Researcher: The target is a bacterial BON domain-containing protein: MAGPIDLEVNRQVRKILIRHWIDLGRVLFRSVQGSVTVRGTLERIAGVSEPLTPTIVATIFFELKRAPDVRRLTVDLTNWKEEAGNWKRVEASDITPAAPPSTGVGGTYRIADSTP

The starting antibody Fv, numbered sequentially along each chain: VH: DVQLQESGPSLVKPSQTLSLTCSVTGDSRSVRTVSWIRKFPGNRLEYMGYVDEDGDTVYNPSLKSRISITRDTSKNQYYLDLNSVTTEDTATYYCANIHLNYWGQGTLVTVSA VL: DIVLTQSPATLSVTPGNSVSLSCRASQSVSHFLHWYQQKSHESPRLLIKFATTRVSGIPSRFSGSGSGTDFTLSINSVETEDFGMYFCQQSYSDVGTFGGGTKLEIK

Folding the sequences together gives this model.
């Protein structure tokens, strides 16, 4: 159940993503009792923004983990993966063709309103 | 590309509410969070606040008792209401995306008896 | 509140010469400092984001430097179209703030 602390956590998460010029239309985030999930596609806004680098992605998630009242962070992105503490962009050769059923990719957790 | 356009009255009397509309057209995915900024005579810029795509707002504390920023998701329009205006609220008002890289052309609002 | 202090308030320059504009923050804003140009009757135009990154389409004569509290916008070989107002803006806090501006004018 989301509570009052989760409203402030969501605000802090949004602030961090905005500071890094992340396109909020492509990423989904939610806090439940300080447990934050981030899923979807992590990209900067179109136009004048440079593409994300592994260093910037690492910085973003480091900042998210340290945000006030964030207890846990779970990341399930279509275009980035973390391997051995390093972030890597998911390459086209690694992408499954055609959209699969509701099941997520490896390292992914289902959202709380789905059967676990 | 995306375009932002401010509209509303150019003259408002003291003690009234200043109400402006920001219309967003084109590729609006870059403008899901809209900010309002004003430029006073003398070229000082003031960030007034923003509304995000969930309807949550952040306001400049100096304006918090008087400001309301809202949106209509069906019209892709964003609204600024500033209550109890005085002549010190005379300014050019801009809407922009949250990152301030897309701006409207601005609209001058004069507050005068 | 984070106060951004820009100096000088006015800078007179002959085209072809180089200038530097200063922005100082009252507390660290890390690299979340951006530079804007505003010419008469126009909306602000973003020049430099994240203290040092020039926006696509901005001439290479514009560059930014600094981090934390002290930031500089440099314009090498000023051209006549460069005259106007320059503002710094921080996005570190929820409510971004602007500096007071520097007017760049022809000498």
């Amino acid at each position: 159940m989301a509570g009052p602390i989760d409203l402030e956590v969501n605000r802090q998460v949004r602030k961090i993503l905005i500071r890094h010029w992340i396109d909020l239309g492509r990423v989904l985030f939610r806090s439940v009792q300080g447990s934050v999930t981030v899923r979807g596609t992590l990209e900067r806004i179109a136009g004048v923004s440079e593409p994300l680098t592994p260093t910037i992605v690492a910085t973003i998630f480091f900042e998210l983990k340290r945000a006030p009242d964030v207890r846990r962070l779970t990341v399930d992105l279509t275009n980035w993966k973390e391997e051995a503490g390093n972030w890597k962009r998911v390459e086209a050769s690694d992408i499954t063709p055609a959209a699969p059923p509701s099941t997520g990719v490896g390292g992914t957790y289902r959202i709380a309103d789905s059967t676990p | 590309d995306v375009q932002l356009q401010e509209s509303g009255p150019s003259l408002v009397k003291p003690s009234q509410t200043l109400s402006l509309t920001c219309s967003v057209t084109g590729d609006s995915r870059s403008v899901r969070t809209v900010s309002w900024i004003r430029k006073f005579p003398g070229n000082r810029l003031e960030y007034m606040g923003y509304v995000d795509e969930d309807g949550d707002t952040v306001y400049n504390p100096s304006l918090k008792s008087r400001i309301s920023i809202t949106r209509d998701t069906s019209k892709n329009q964003y609204y600024l209401d500033l209550n109890s205006v005085t002549t010190e609220d005379t300014a050019t008002y801009y809407c922009a995306n949250i990152h301030l890289n897309y701006w409207g052309q601005g609209t001058l609002v004069t507050v005068s008896a | 509140d984070i106060v951004l202090t820009q100096s000088p308030a006015t800078l007179s320059v002959t085209p072809g010469n180089s200038v530097s504009l200063s922005c100082r923050a009252s507390q660290s804003v890390s690299h979340f400092l951006h530079w804007y140009q505003q010419k008469s009757h126009e909306s602000p135009r973003l020049l430099i984001k994240f203290a040092t990154t020039r926006v696509s389409g901005i001439p290479s004569r514009f560059s930014g430097s600094g981090s934390g509290t002290d930031f500089t916008l440099s314009i090498n070989s000023v051209e006549t179209e460069d005259f106007g107002m320059y503002f710094c803006q921080q996005s570190y806090s929820d409510v971004g703030t602007f500096g007071g501006g520097t007017k760049l004018e022809i000498k």

Modeller: The structures and binding effects here are computed, not measured, and may be mistaken.

Researcher: Writing H: for the heavy chain, L: for the light and no prefix for the target, what happens to binding with L:K49M?

Modeller: It likely stays put, so the starting design remains the incumbent, our best so far. This framework lysine lies against W21 and hydrogen-bonds to the V48 backbone. Methionine keeps the W21 contact and trades the bond for nonpolar contact with V48, while L:Y92 reaches R19. The exchange appears roughly even.

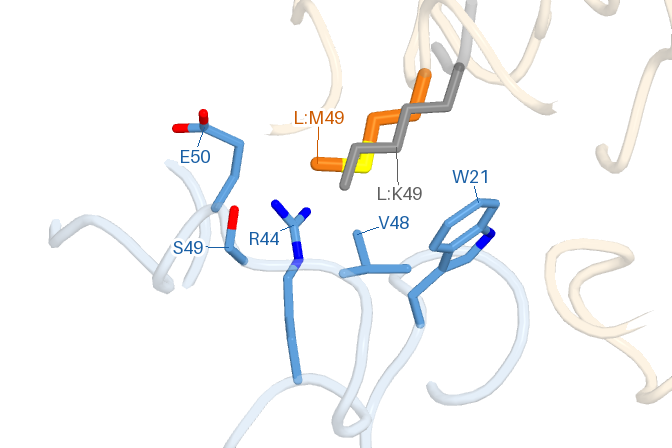
L:K49M near W21, V48 and E50, with the old side chain gray, the new one orange and target residues blue. Throughout, dashed lines are the polar contacts of just the one model drawn; the text follows the consensus of the predictions, so the two can differ.

Researcher: Does H:H99Q make it a weaker binder?

Modeller: Yes, weaker by prediction. This CDR-H3 histidine sits against I18, W21 and I45 and hydrogen-bonds to the I18 backbone. The glutamine cannot be placed reliably, so contacts cannot explain the loss.

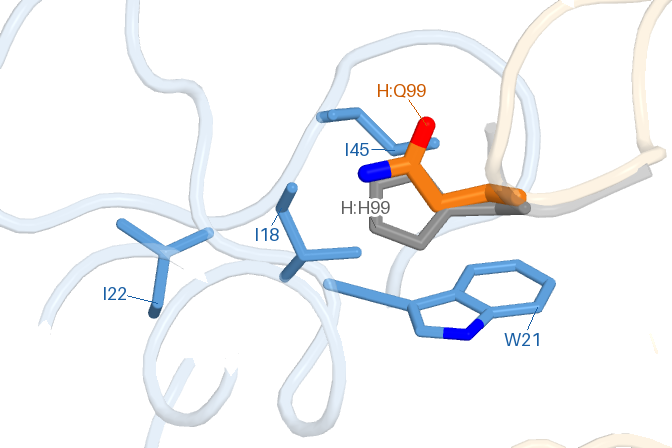
H:H99Q with I18, W21 and I45.

Researcher: What is the expected affinity change for H:D52L?

Modeller: A large predicted increase, and this mutant becomes the incumbent. The CDR-H2 aspartate both touches R14 and forms a salt bridge with it; leucine keeps only the packing. Elsewhere, H:R32 pairs with D23, L:Y92 meets R19, and L:D94 loses its salt bridge to K15. Arginine has a greasy stem, and covering it may be worth more than burying a charge, especially with H:D54 and H:D56 already nearby.

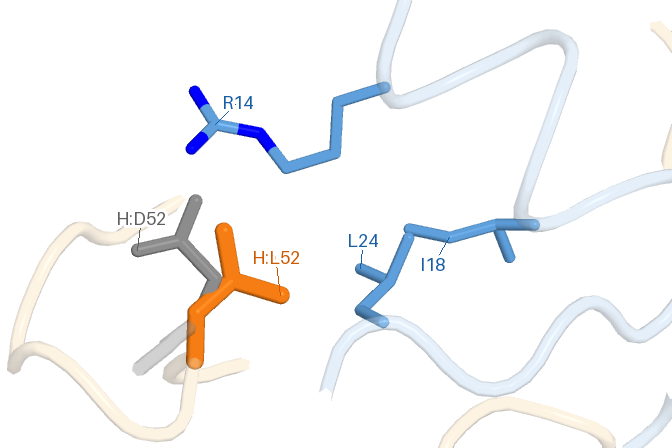
H:D52L with R14, I18 and L24.

Researcher: Would L:S91T+L:S93E lose grip on the target?

Modeller: No, its modelled grip tightens, and both CDR-L3 mutations are carried forward. L:T91 only grazes R19, as the serine does. At L:93, a serine that hardly reaches K15 becomes a glutamate long enough to form a salt bridge with it. That pairing is a plausible cause, but neither mutation is seen alone.

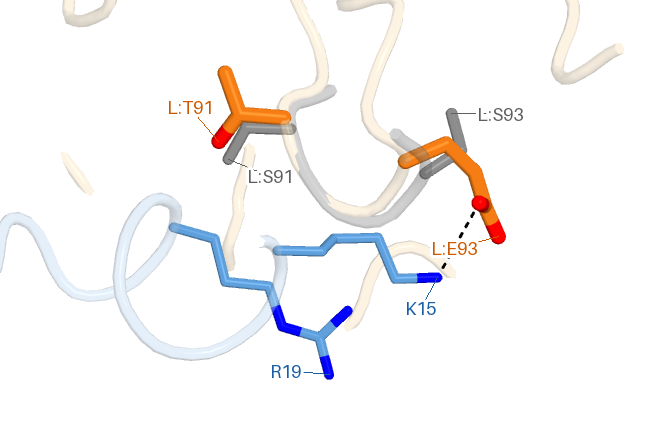
L:S91T+L:S93E with K15 and R19.

Researcher: Is H:L52V+L:F32Y likely to strengthen binding?

Modeller: No, it probably weakens it greatly. The shorter valine still touches R14. In CDR-L1, tyrosine keeps the phenylalanine's contacts with R19 and H20 and adds hydrogen bonds to H20 and E63. Valine may cover less of R14, or the hydroxyl may be costly to bury; this pair cannot separate the two.

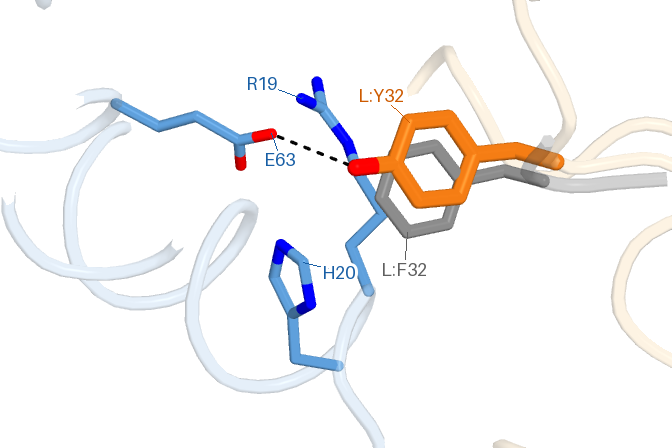
L:F32Y with R19, H20 and E63.

Researcher: What happens to binding with H:N101Q?

Modeller: It likely goes up, giving a new incumbent. Both amides at this CDR-H3 position rest against W21. Nearby, H:H99 switches its hydrogen bond from the I18 backbone to W21, and H:R32 loses its salt bridge to D23. The extra methylene may let the loop settle better around the tryptophan, although the contacts alone do not establish that.

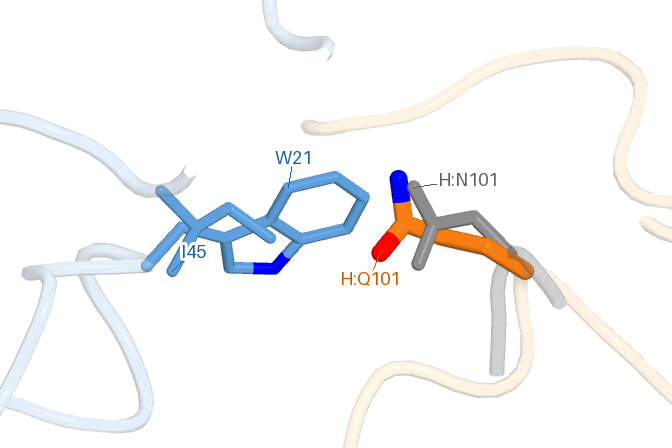
H:N101Q with W21 and I45.

Researcher: Is H:L52I+L:D94E a weaker binder?

Modeller: Yes, it is predicted to be weaker. Isoleucine touches R14 just as leucine does. In CDR-L3, the longer glutamate keeps the K15 contact and extends to R11, and H:R32 regains D23. Nothing obvious is lost. Isoleucine, like valine, branches close to the backbone and may fit less well, but either mutation could be responsible.

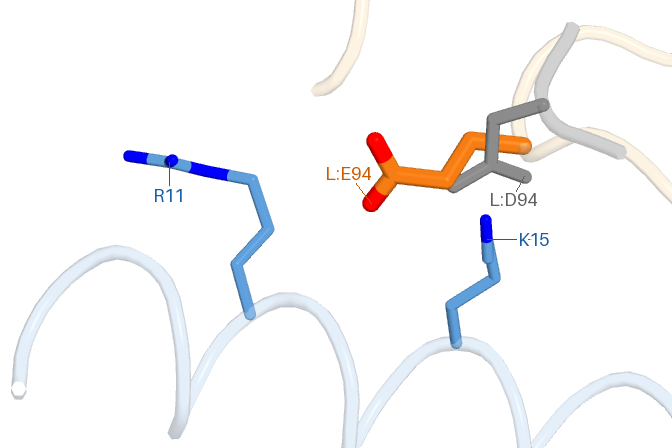
L:D94E with R11 and K15.

Researcher: How is affinity expected to change with H:D54K+L:F32Y?

Modeller: It is expected to decrease. H:D54, in CDR-H2, by now only brushes R14, and lysine finds no lasting partner. L:Y32 lies against R19, H20 and E63, hydrogen-bonding to the last two. A positive charge near R14 could be unfavorable, but the tyrosine could equally account for the drop.

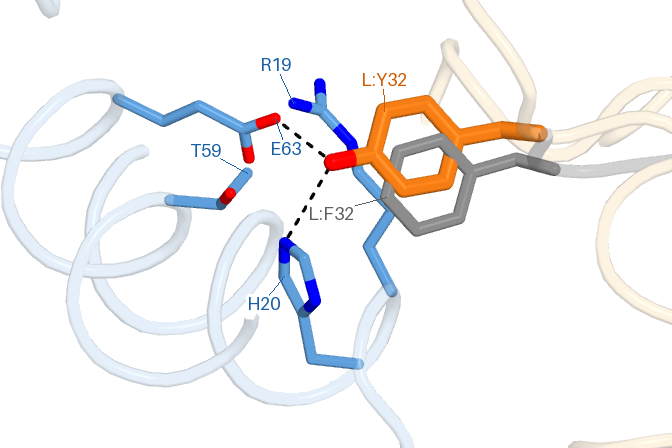
L:F32Y with R19, H20, T59 and E63.

Researcher: If L:T91Y were made, would its grip loosen?

Modeller: Yes, in the model it loosens. The threonine scarcely meets R19, whereas tyrosine reaches I18 and the binder shifts on the target. H:R32 now touches G25, L:H34 touches W21, and H:H99 moves its hydrogen bond from W21 back to the I18 backbone. The ring seems too bulky to fit without disturbing the arrangement around it.

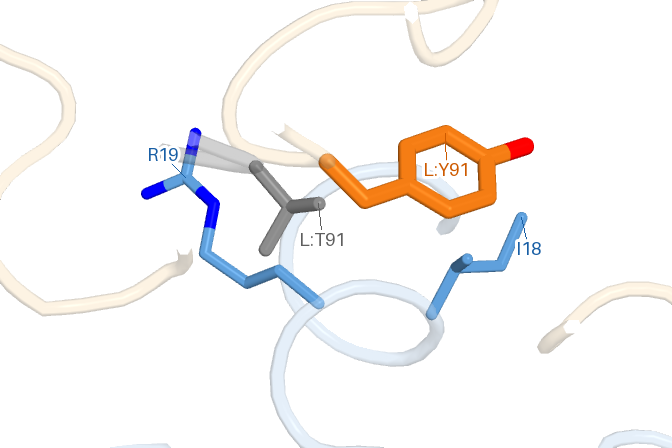
L:T91Y with I18 and R19.

Researcher: Is L:F32T likely to bind more strongly?

Modeller: No, probably far more weakly. Phenylalanine lays a broad face against R19 and H20. The threonine's placement is too uncertain to read contacts from, but a small polar side chain presumably cannot cover the same surface.

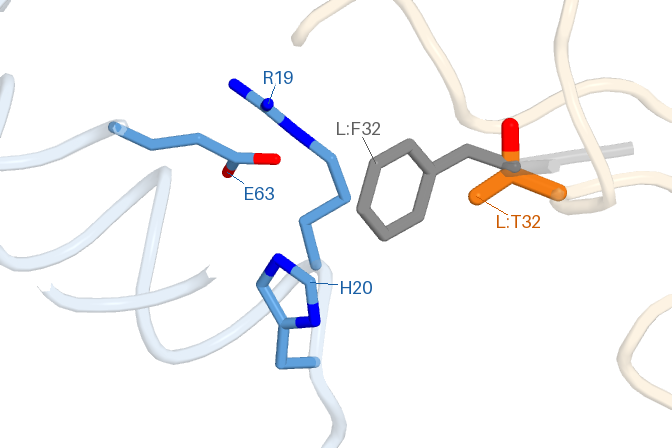
L:F32T with R19, H20 and E63.

Researcher: What does H:H99F do to binding?

Modeller: It likely lowers it. Phenylalanine preserves the contacts with I18, W21 and I45, but has no ring nitrogen to maintain histidine's hydrogen bond to W21. This suggests the site needs a polar group as well as a ring.

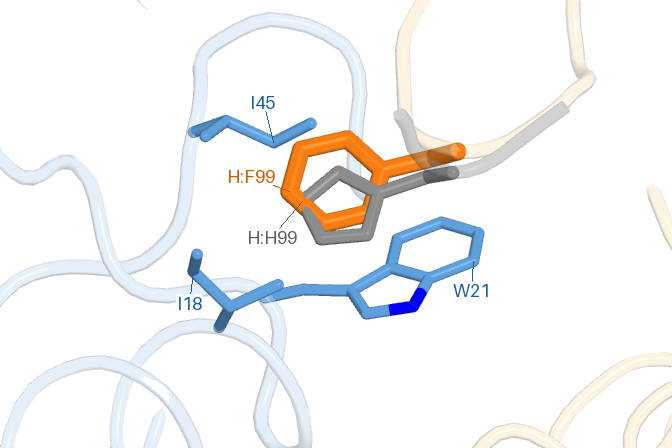
H:H99F with I18, W21 and I45.

Researcher: Does L:F32Y on its own weaken binding?

Modeller: Yes, the prediction is weaker binding. The ring still meets R19 and H20, now touches E63, and hydrogen-bonds to H20 and E63. Meanwhile, H:H99 loses its packing against I18 and swaps its W21 bond for one to the I18 backbone. The hydroxyl's bonds may not repay the cost of shedding water and adjusting the interface. Tyrosine could thus explain some of the loss in the earlier pairs.

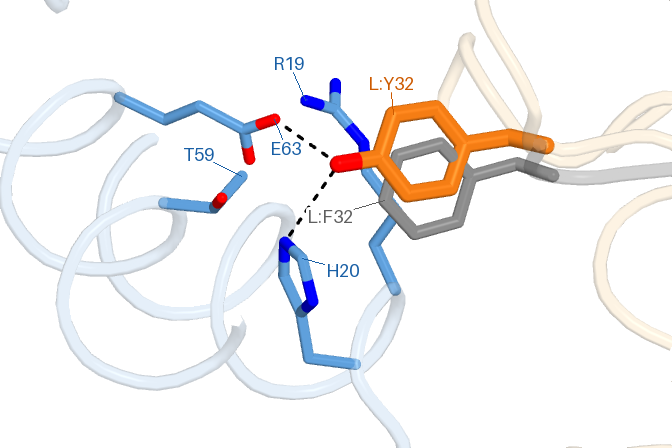
L:F32Y with R19, H20, T59 and E63.

Researcher: What affinity change is expected for H:Y50D?

Modeller: A predicted decrease. This CDR-H2 tyrosine only skims I18; aspartate makes no persistent contact, and H:L52 now touches I18. So little direct contact is lost that it hardly explains the result. The ring may support neighboring binder residues, or a charge may be unwelcome near the nonpolar I18.

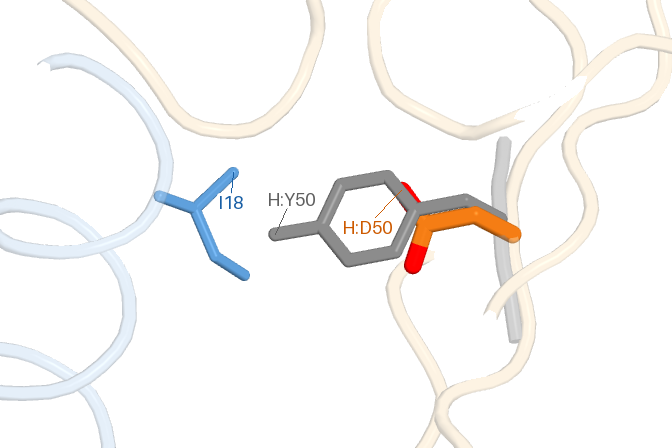
H:Y50D with I18.

Researcher: Would L:F32Y+L:D94L lose its hold on the target?

Modeller: Yes, its computed hold loosens sharply. Tyrosine again touches R19 and H20 and bonds to H20 and E63. Leucine stays against K15 as the aspartate does, but neighboring L:E93 loses its salt bridge to that lysine, while H:R32 gains one to D23. The drop exceeds that of tyrosine alone, suggesting that, in this pairing, the acid at L:94 helps hold K15.

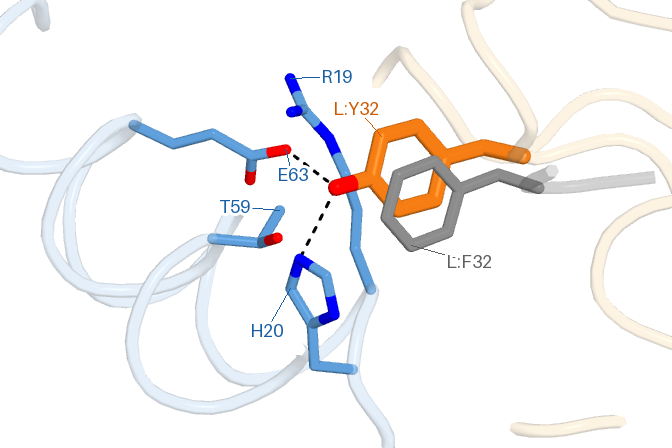
L:F32Y with R19, H20, T59 and E63.

Researcher: Is H:D56S likely to strengthen binding?

Modeller: No, it is probably neutral, and the incumbent stands. The CDR-H2 aspartate forms a salt bridge with R14, while serine has no stable contact with the target. The bridge apparently adds little, perhaps because water can satisfy both charges about as well.

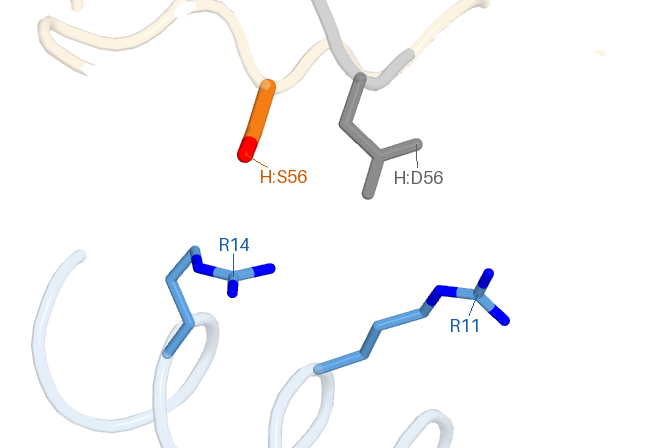
H:D56S with R11 and R14.

Researcher: What happens to binding with L:T53S?

Modeller: It likely stays about the same, so threonine is retained. This CDR-L2 residue rests against E50. Serine lacks its methyl group and hydrogen-bonds to E50 instead. Either small hydroxyl-bearing side chain seems to serve.

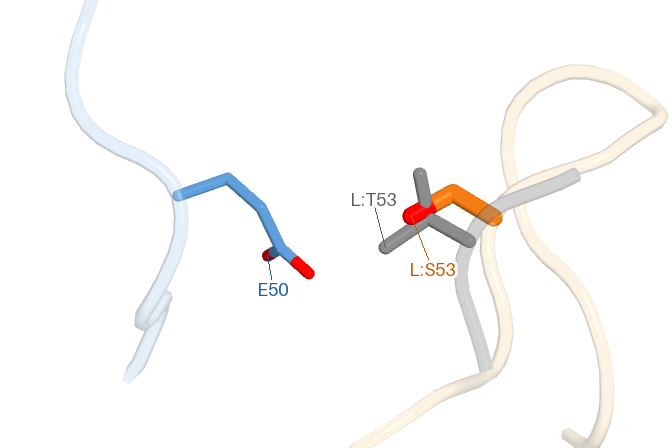
L:T53S with E50.

Researcher: Does H:H99Q make the current incumbent a weaker binder?

Modeller: Yes, it is predicted to weaken this background too. Glutamine keeps W21 and I45 but loses both the I18 contact and the hydrogen bond to W21. Taken with the phenylalanine mutant, this suggests histidine's value lies in combining a flat ring with a well-placed polar atom.

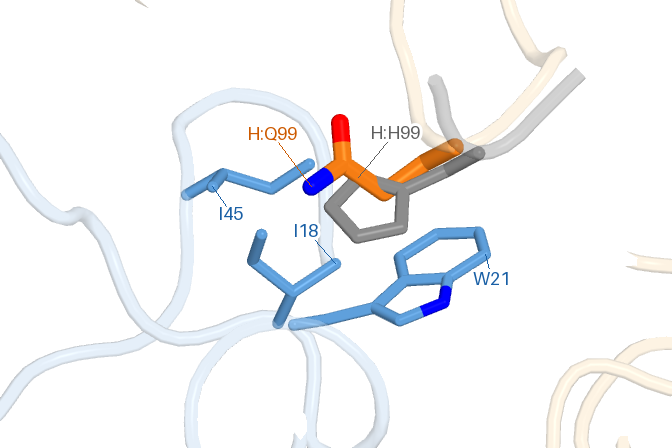
H:H99Q with I18, W21 and I45.

Researcher: What is the expected effect of L:F50L on affinity?

Modeller: A large predicted decrease. Both side chains at this CDR-L2 position touch W21, but with leucine, H:H99 again trades its W21 hydrogen bond for the I18 backbone. An aromatic face may hold the tryptophan in a way that a branched aliphatic group cannot.

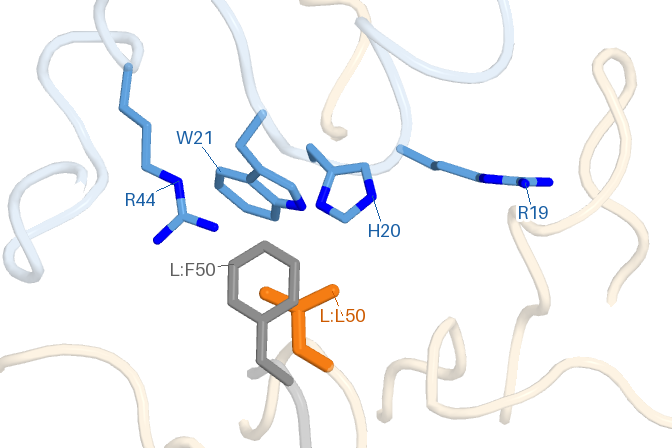
L:F50L with R19, H20, W21 and R44.

Researcher: Which design is best overall?

Modeller: The one carrying H:D52L+H:N101Q+L:S91T+L:S93E. It is predicted to bind far better than the start, and its modelled interface is confident. Its sequence is: VH: DVQLQESGPSLVKPSQTLSLTCSVTGDSRSVRTVSWIRKFPGNRLEYMGYVLEDGDTVYNPSLKSRISITRDTSKNQYYLDLNSVTTEDTATYYCANIHLQYWGQGTLVTVSA VL: DIVLTQSPATLSVTPGNSVSLSCRASQSVSHFLHWYQQKSHESPRLLIKFATTRVSGIPSRFSGSGSGTDFTLSINSVETEDFGMYFCQQTYEDVGTFGGGTKLEIK

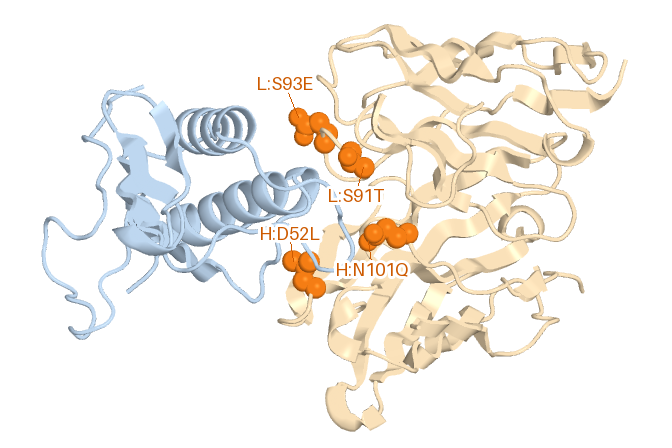
The final complex, with the target pale blue, the binder pale orange and side chains that differ from the start as orange spheres.

Researcher: What does this target want from a binder?

Modeller: The predictions favor a close fit around the loop residue W21 and the helical residues R14, K15, I18, R19 and H20. Around W21, they favor an aromatic ring at L:50, histidine at H:99 and glutamine at H:101, with L:L46 and L:K49 completing the surroundings and H:I98 against I18. R19 and H20 prefer phenylalanine at L:32.

The basic residues seem to want different things. R14 favors leucine at H:52 over aspartate, and its salt bridge with H:D56 looks dispensable. K15 appears to suit the acidic pair L:E93 and L:D94, though their individual contributions are unresolved. L:49 tolerates methionine, and L:53 serine.

The predictions argue against tyrosine or threonine at L:32, leucine at L:50, glutamine or phenylalanine at H:99, a bulky ring at L:91 and aspartate at H:50. Valine and isoleucine at H:52 are suspect, but appear only alongside other mutations. On this surface, an added hydrogen bond or salt bridge seems to help only when it leaves the surrounding fit intact.